Designing a nanobody against a bacterial ATP-binding protein

The starting design is a nanobody (VHH) that sits against an ATP-binding protein from Pseudomonadota, possibly a single domain of it. All structures and binding effects described here are predicted by computer, not measured in a laboratory.

Target sequence: MNIQIADITLHIDESLDAENRARIETAIRAVDGVVSVHAQTDRPHLMIVGYNPEKTSSAAILEAATAQGIHAELIGL

Starting nanobody: QVQLVESGGGLVQAGDSLRLSCAASGRDSSIRASGWFRQALGKEREFVAVIFSSSGDTYYTDSVKGRFTISRDNAKNTVYLQMNSLKPEDTAVYYCARLASGGVTIVIDPNSYDYWGQGTQVTVSS

The two are predicted to dock like this:
């Protein structure tokens, strides 16, 4: 079985401090099937999420972020 | 309600540049992103570029990276698409769009966008 890991980039509208960014990242990492969450230092509004598309979806990942009270958009499928 | 009007399209030669403008008027909603899409004859509308309102971050489809630049002038409520090194494959009707608050949002998906312009034709001859 070949499992492909999908990547999706989230754009978060708000300017997050370190505490709130960590809270959002933790919520995304808690989604079953999420493999990685990280941010680019020079792009503080972006989060790059790696996930197993057999276990979860980009919509579920977006919901995990927005459930924390922030506004976000998926870049890509 | 927001009304969007594109301008700047036309007939050009391969290698030429064009700058498209998208002026917005009317009551402004909470706008999260502004994008450009294009539709070639016989094809579905496809994503070209987006600029996010809060961050100014931009994202481009691969075929236009390095050639096209999306930008904005908030004082004029206008979004631009600078198109350099145009190719015949860039021939299409170009639409601007704005994404407001709401549901699941995927910036490359035209169904995520709430407001659309009427379109401007860009034709690039070889």
């Amino acid at each position: 079985m070949n499992i492909q890991i999908a990547d999706i980039t989230l754009h978060i509208d708000e300017s997050l401090d370190a505490e709130n960014r960590a809270r959002i990242e933790t919520a995304i990492r808690a989604v079953d099937g999420v493999v990685s969450v990280h941010a680019q230092t020079d792009r503080p509004h972006l989060m790059i999420v790696g996930y197993n598309p057999e276990k979860t979806s980009s919509a579920a990942i977006l919901e995990a972020a927005t459930a924390q009270g922030i506004h976000a958009e998926l870049i890509g499928l | 309600q927001v009304q969007l009007v594109e301008s700047g399209g036309g007939l050009v030669q391969a290698g030429d540049s064009l700058r498209l403008s998208c002026a917005a008027s009317g009551r402004d909603s909470s706008i999260r992103a502004s994008g450009w899409f294009r539709q070639a004859l016989g094809k579905e509308r496809e994503f070209v570029a987006v600029i996010f309102s809060s961050s100014g971050d931009t994202y481009y489809t691969d075929s236009v990276k390095g050639r096209f630049t999306i930008s904005r002038d908030n004082a004029k409520n206008t979004v631009y698409l600078q198109m350099n090194s145009l190719k015949p494959e860039d021939t299409a009707v170009y639409y601007c769009a704005r994404l407001a608050s709401g549901g699941v949002t995927i910036v490359i998906d035209p169904n995520s966008y709430d407001y659309w312009g009427q379109g401007t034709q860009v034709t690039v001859s070889s």

Residues are numbered sequentially along each chain, without an antibody numbering scheme. The binder's CDR3 runs alongside the target strand around Leu74, pairing with it backbone to backbone. CDR2 covers the target's His11, Asp13, Arg43, His45 and Ile75, while CDR1 reaches toward Asp13 and Glu73. Each mutant is built on and compared with the baseline, the best design so far.

1. Tyr59Pro replaces a CDR2 side chain that rests against the target's Ile75. The mutant is a better predicted binder and becomes the baseline. Proline still touches Ile75, so this contact apparently needs no aromatic ring, though the contacts do not explain the gain.

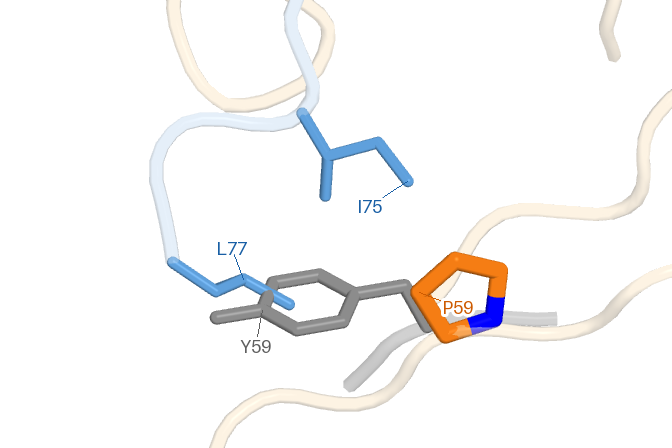
Tyr59Pro beside the target's Ile75 and Leu77, with the old side chain gray, the new one orange and target residues blue, as in every close-up. Throughout, dashed lines are the polar contacts of just the one model drawn; the description keeps to bonds found in a majority of the models.

2. Arg32Gln alters CDR1, where arginine forms salt bridges with the target's Asp13 and Glu73 and a hydrogen bond to the Ala72 backbone. Predicted affinity falls sharply, and no reliable binding arrangement emerges. Glutamine is shorter and neutral, so it probably cannot satisfy this acidic patch.

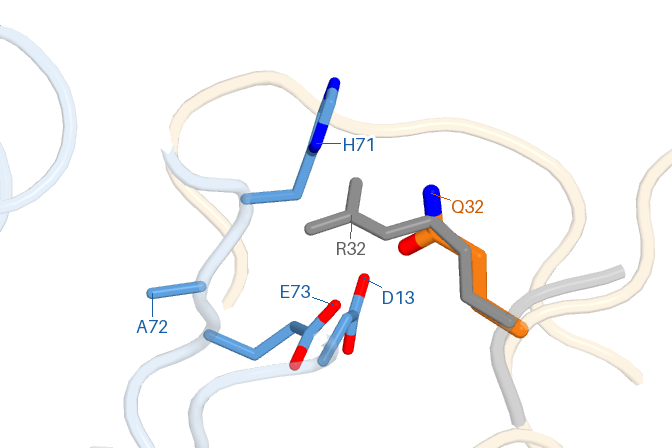
Arg32Gln with the target's Asp13, His71, Ala72 and Glu73.

3. Ser55Gln lengthens a CDR2 residue that hydrogen-bonds to the target's His11 and nestles against His45. This mutant ranks far worse. Its position on the target is uncertain, and one plausible reason is that glutamine fits poorly between the histidines.

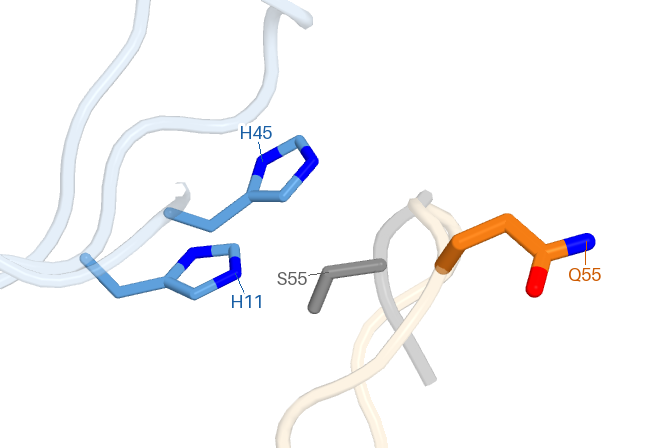
Ser55Gln with the target's His11 and His45.

4. Ser54Asp changes the neighboring serine, which lies against the target's Asp13 and hydrogen-bonds to its backbone. The result is a much poorer predicted binder, with no dependable placement. The replacement probably disrupts that hydrogen bond, and setting one carboxylate beside another may add repulsion.

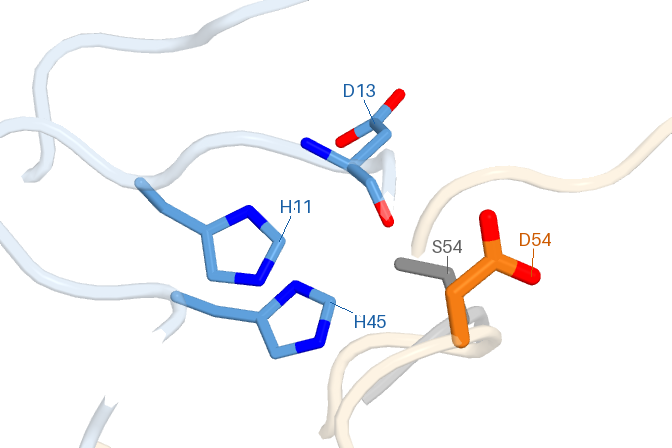
Ser54Asp with the target's His11, Asp13 and His45.

5. Arg32Gly, Asp57Tyr and Val104Arg come together. In the baseline, Arg32 bridges the target's acidic patch, Asp57 touches His11, and Val104 grazes Leu62. Predicted affinity falls. Gly32 makes no lasting contact, while Tyr57 spreads over the target's His11, Leu46 and Ile75, and Arg104 forms a salt bridge with Glu63. Losing Arg32 is the likeliest cost. The new contacts may partly compensate, since this mutant stays docked where Arg32Gln does not.

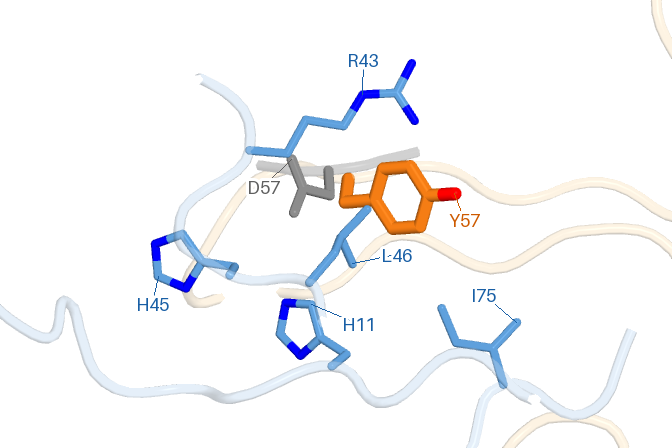
Asp57Tyr with the target's His11, Arg43, His45, Leu46 and Ile75.

6. Ser55His puts a ring in place of the serine that meets the target's His11 and His45. The mutant ranks far worse and cannot be docked with confidence. Histidine can form hydrogen bonds, but presumably lacks serine's compact fit.

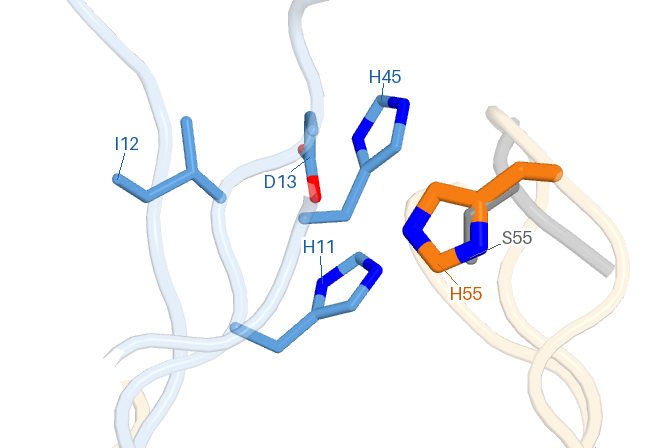
Ser55His with the target's His11, Ile12, Asp13 and His45.

7. Val107Leu enlarges a CDR3 residue that touches the target's Glu73 and Ile75 and pairs with the Leu74 backbone. It yields a poorer predicted binder. Leucine keeps those contacts, but the binder's Ile108 loses touch with the target's Gly76. Valine, branched close to its backbone, may better support the extended shape needed for strand pairing.

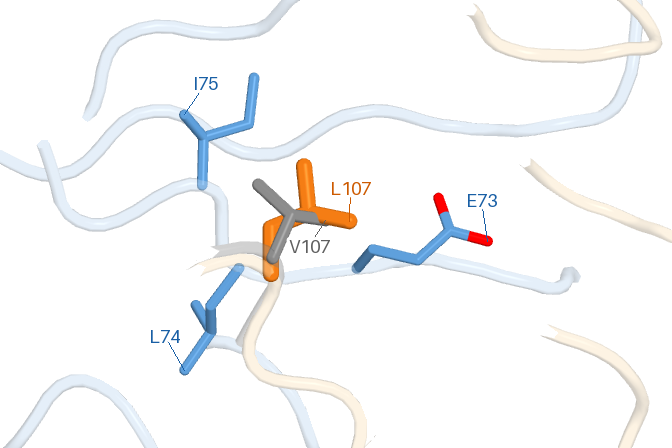
Val107Leu with the target's Glu73, Leu74 and Ile75.

8. Thr105Asn replaces a CDR3 residue that hydrogen-bonds to the target's Ala72 backbone, leans on Glu73 and pairs with the Leu74 backbone. Predicted affinity is essentially unchanged, and the baseline stays. Asparagine keeps only the backbone pairing, suggesting that threonine's other contacts are dispensable.

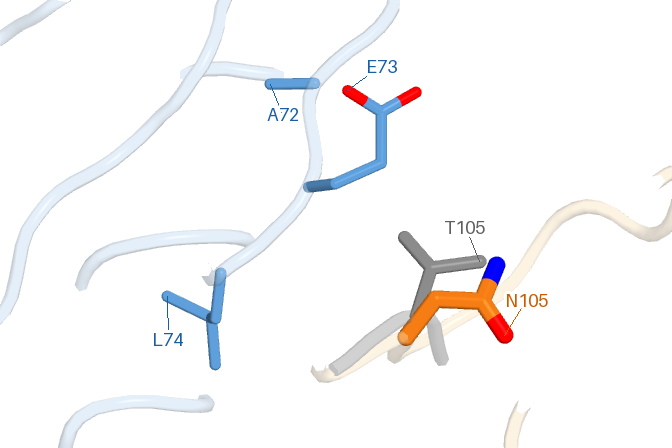
Thr105Asn with the target's Ala72, Glu73 and Leu74.

9. Ser54Lys, Thr105Asp and Asp109Ser are combined. Ser54 bonds to the target's Asp13 backbone, Thr105 meets Ala72, Glu73 and Leu74, and Asp109 has no regular contact. The combination ranks worse. Lys54 touches Asp13 without the hydrogen bond, Asp105 retains only its backbone pairing, and Ser109 stays out of contact. The lost bond at position 54 or the new negative charge near Glu73 could be responsible.

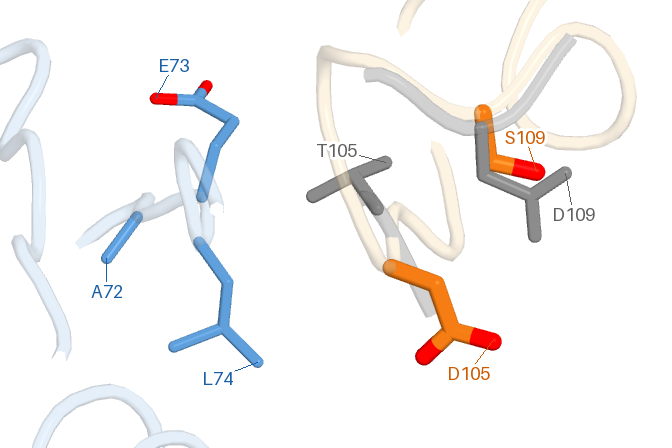
Thr105Asp and Asp109Ser, shown with the target's Ala72, Glu73 and Leu74.

10. Ser101Gly, Thr105Ser and Ile108Lys all lie in CDR3. Ser101 has no lasting contact, Thr105 lines the target strand from Ala72 to Leu74, and Ile108 covers Gly76 and Leu77. Predicted affinity rises, and all three replacements enter the baseline. Gly101 remains free of the target, Ser105 keeps the Glu73 contact and Leu74 pairing, and Lys108 only brushes Ile75 and Leu77. The binder's Val107 now also presses against Leu74. The loop may settle better along the strand, but no single replacement can be credited.

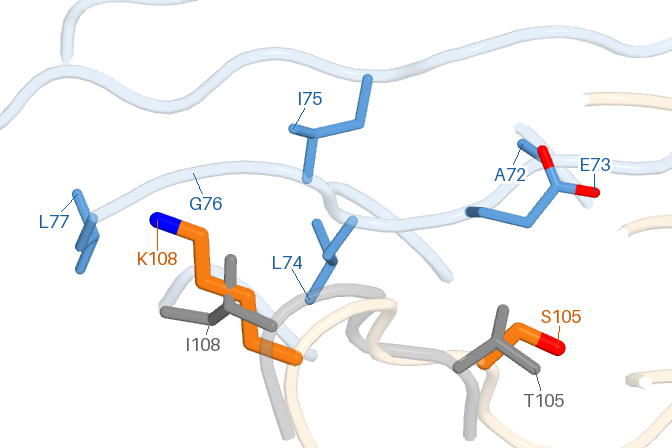
Thr105Ser and Ile108Lys along the target's Ala72 to Leu77.

11. Phe52Ile removes a CDR2 ring that lies across the target's His11, Glu73 and Ile75. The mutant ranks far worse, with no trustworthy bound arrangement. Isoleucine is also hydrophobic, so the important feature is probably phenylalanine's broad, flat shape.

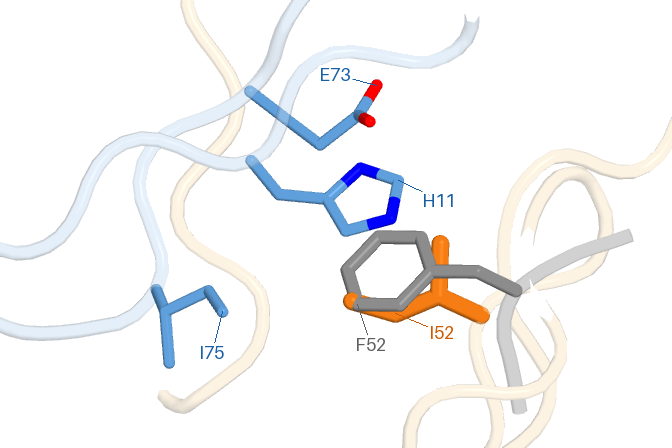
Phe52Ile with the target's His11, Glu73 and Ile75.

12. Asp57Glu, Pro59Tyr and Ile106Tyr are made together. Asp57 touches the target's His11 and forms a salt bridge with Arg43, Pro59 meets Ile75, and Ile106 rests on Leu74. This is a poorer predicted binder. The new residues preserve those contacts, and Tyr106 adds a hydrogen bond to the target's Ser58. The binder's Val104 gains contact with Leu62, while Val107 trades its side-chain contact with Leu74 for Glu73. Undoing the first mutant's replacement may contribute to the decline, as may the shift in CDR3.

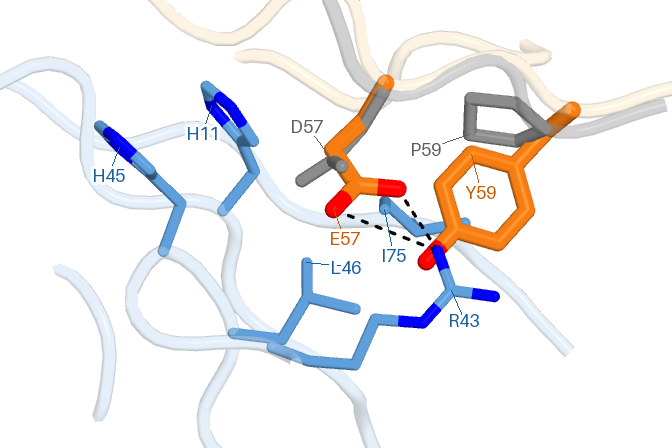
Asp57Glu and Pro59Tyr with the target's His11, Arg43, His45, Leu46 and Ile75.

13. Ser55Asp introduces a negative charge where serine meets the target's His11 and His45. Predicted affinity falls steeply. Aspartate nevertheless keeps the hydrogen bond and touches both histidines, although the binder's Asp57 slips off His11. The contacts explain little of so large a drop, and confining a charged group in this snug site may be costly.

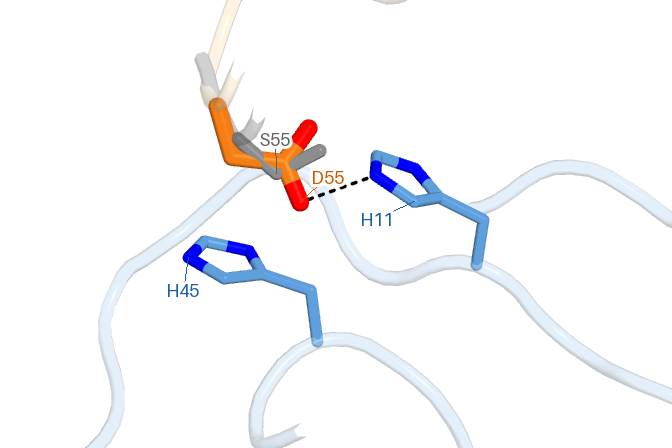
Ser55Asp with the target's His11 and His45.

14. Ser53Trp, Gly56Asp and Pro59His reshape CDR2. Of the old residues, only Pro59 consistently touches the target, at Ile75. The mutant ranks better and becomes the baseline, with all three replacements. His59 keeps the Ile75 contact, Trp53 and Asp56 make no persistent contact, and the binder's Asp57 now reaches the target's Leu46. A change in how the loop sits could explain the gain, but the individual contributions are unknown.

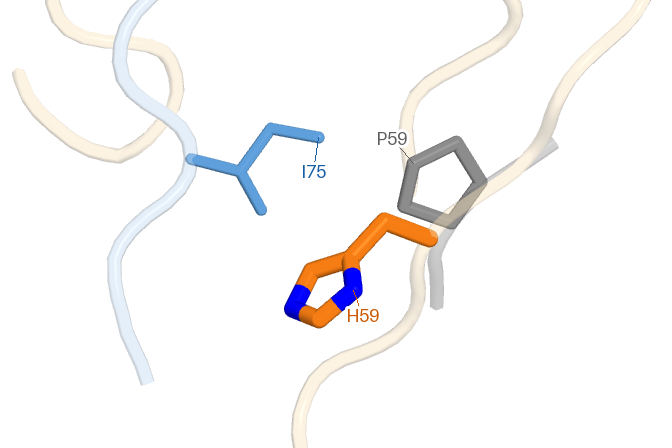
Pro59His with the target's Ile75.

15. Ser55Arg places a long, positive side chain at the serine's site beside the target's His11 and His45. A much poorer predicted binder results, with no convincing placement. Neutral, negative and positive replacements all fare badly here, and all are larger than serine, which points to limited room.

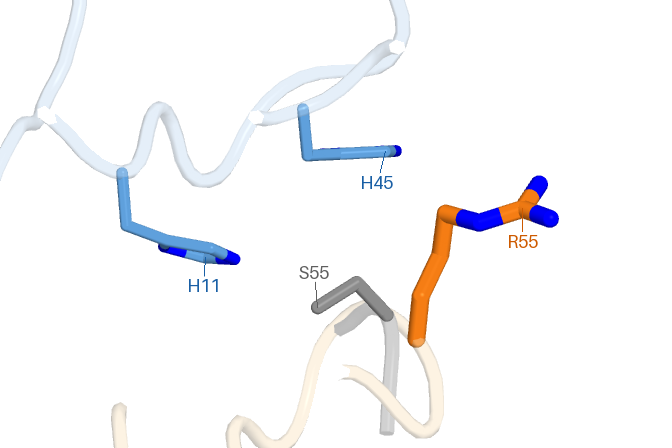
Ser55Arg with the target's His11 and His45.

16. Ser54Asn, Asp57Trp and Val107Leu are combined. Ser54 bonds to the target's Asp13 backbone, Asp57 meets His11, Leu46 and Arg43, and Val107 lies along Leu74 and Ile75. The mutant ranks far worse, and its docking is uncertain. Val107Leu already lowers predicted affinity alone, and disturbing the Ser54 hydrogen bond and removing the Arg43 salt bridge may compound that cost.

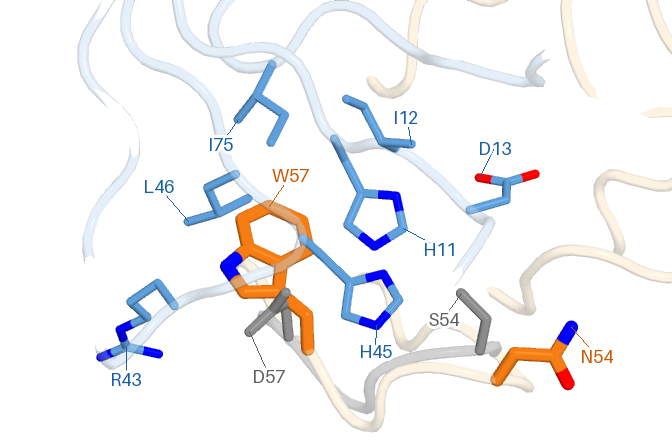
Asp57Trp and Ser54Asn with the target's His11, Ile12, Asp13, Arg43, His45, Leu46 and Ile75.

The best design is mutant 14, which differs from the start by Ser53Trp, Gly56Asp, Tyr59His, Ser101Gly, Thr105Ser and Ile108Lys. It is a far better predicted binder than the starting nanobody, although confidence in its modelled interface is only moderate.

Final nanobody: QVQLVESGGGLVQAGDSLRLSCAASGRDSSIRASGWFRQALGKEREFVAVIFWSSDDTHYTDSVKGRFTISRDNAKNTVYLQMNSLKPEDTAVYYCARLAGGGVSIVKDPNSYDYWGQGTQVTVSS

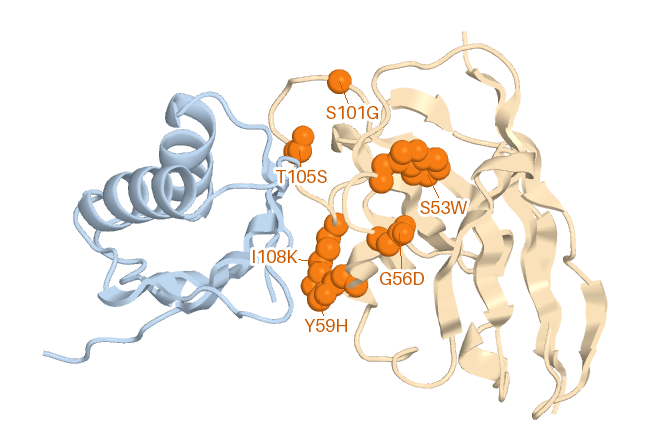
The whole final complex, with the target pale blue, the binder pale orange and side chains that differ from the start as orange spheres.

For this target, the predictions favor a binder with arginine at position 32 to bridge the target's Asp13 and Glu73, and a flat aromatic ring at 52 over His11, Glu73 and Ile75. They favor small, neutral serines at 54 and 55, bonding to the Asp13 backbone and to His11. In CDR3, they favor backbone pairing with the target's Leu74 through positions 105 and 107, with a small polar residue at 105 and valine at 107. Asp57, facing the target's Arg43, and Ile106, against Leu74, persist in the best design, though neither is tested alone.

The gains come from mutants that preserve this core and vary its surroundings, including position 59 and residues with little direct contact. The predictions argue against removing the charge at 32, losing the ring at 52, enlarging or charging either serine at 54 and 55, and placing leucine at 107.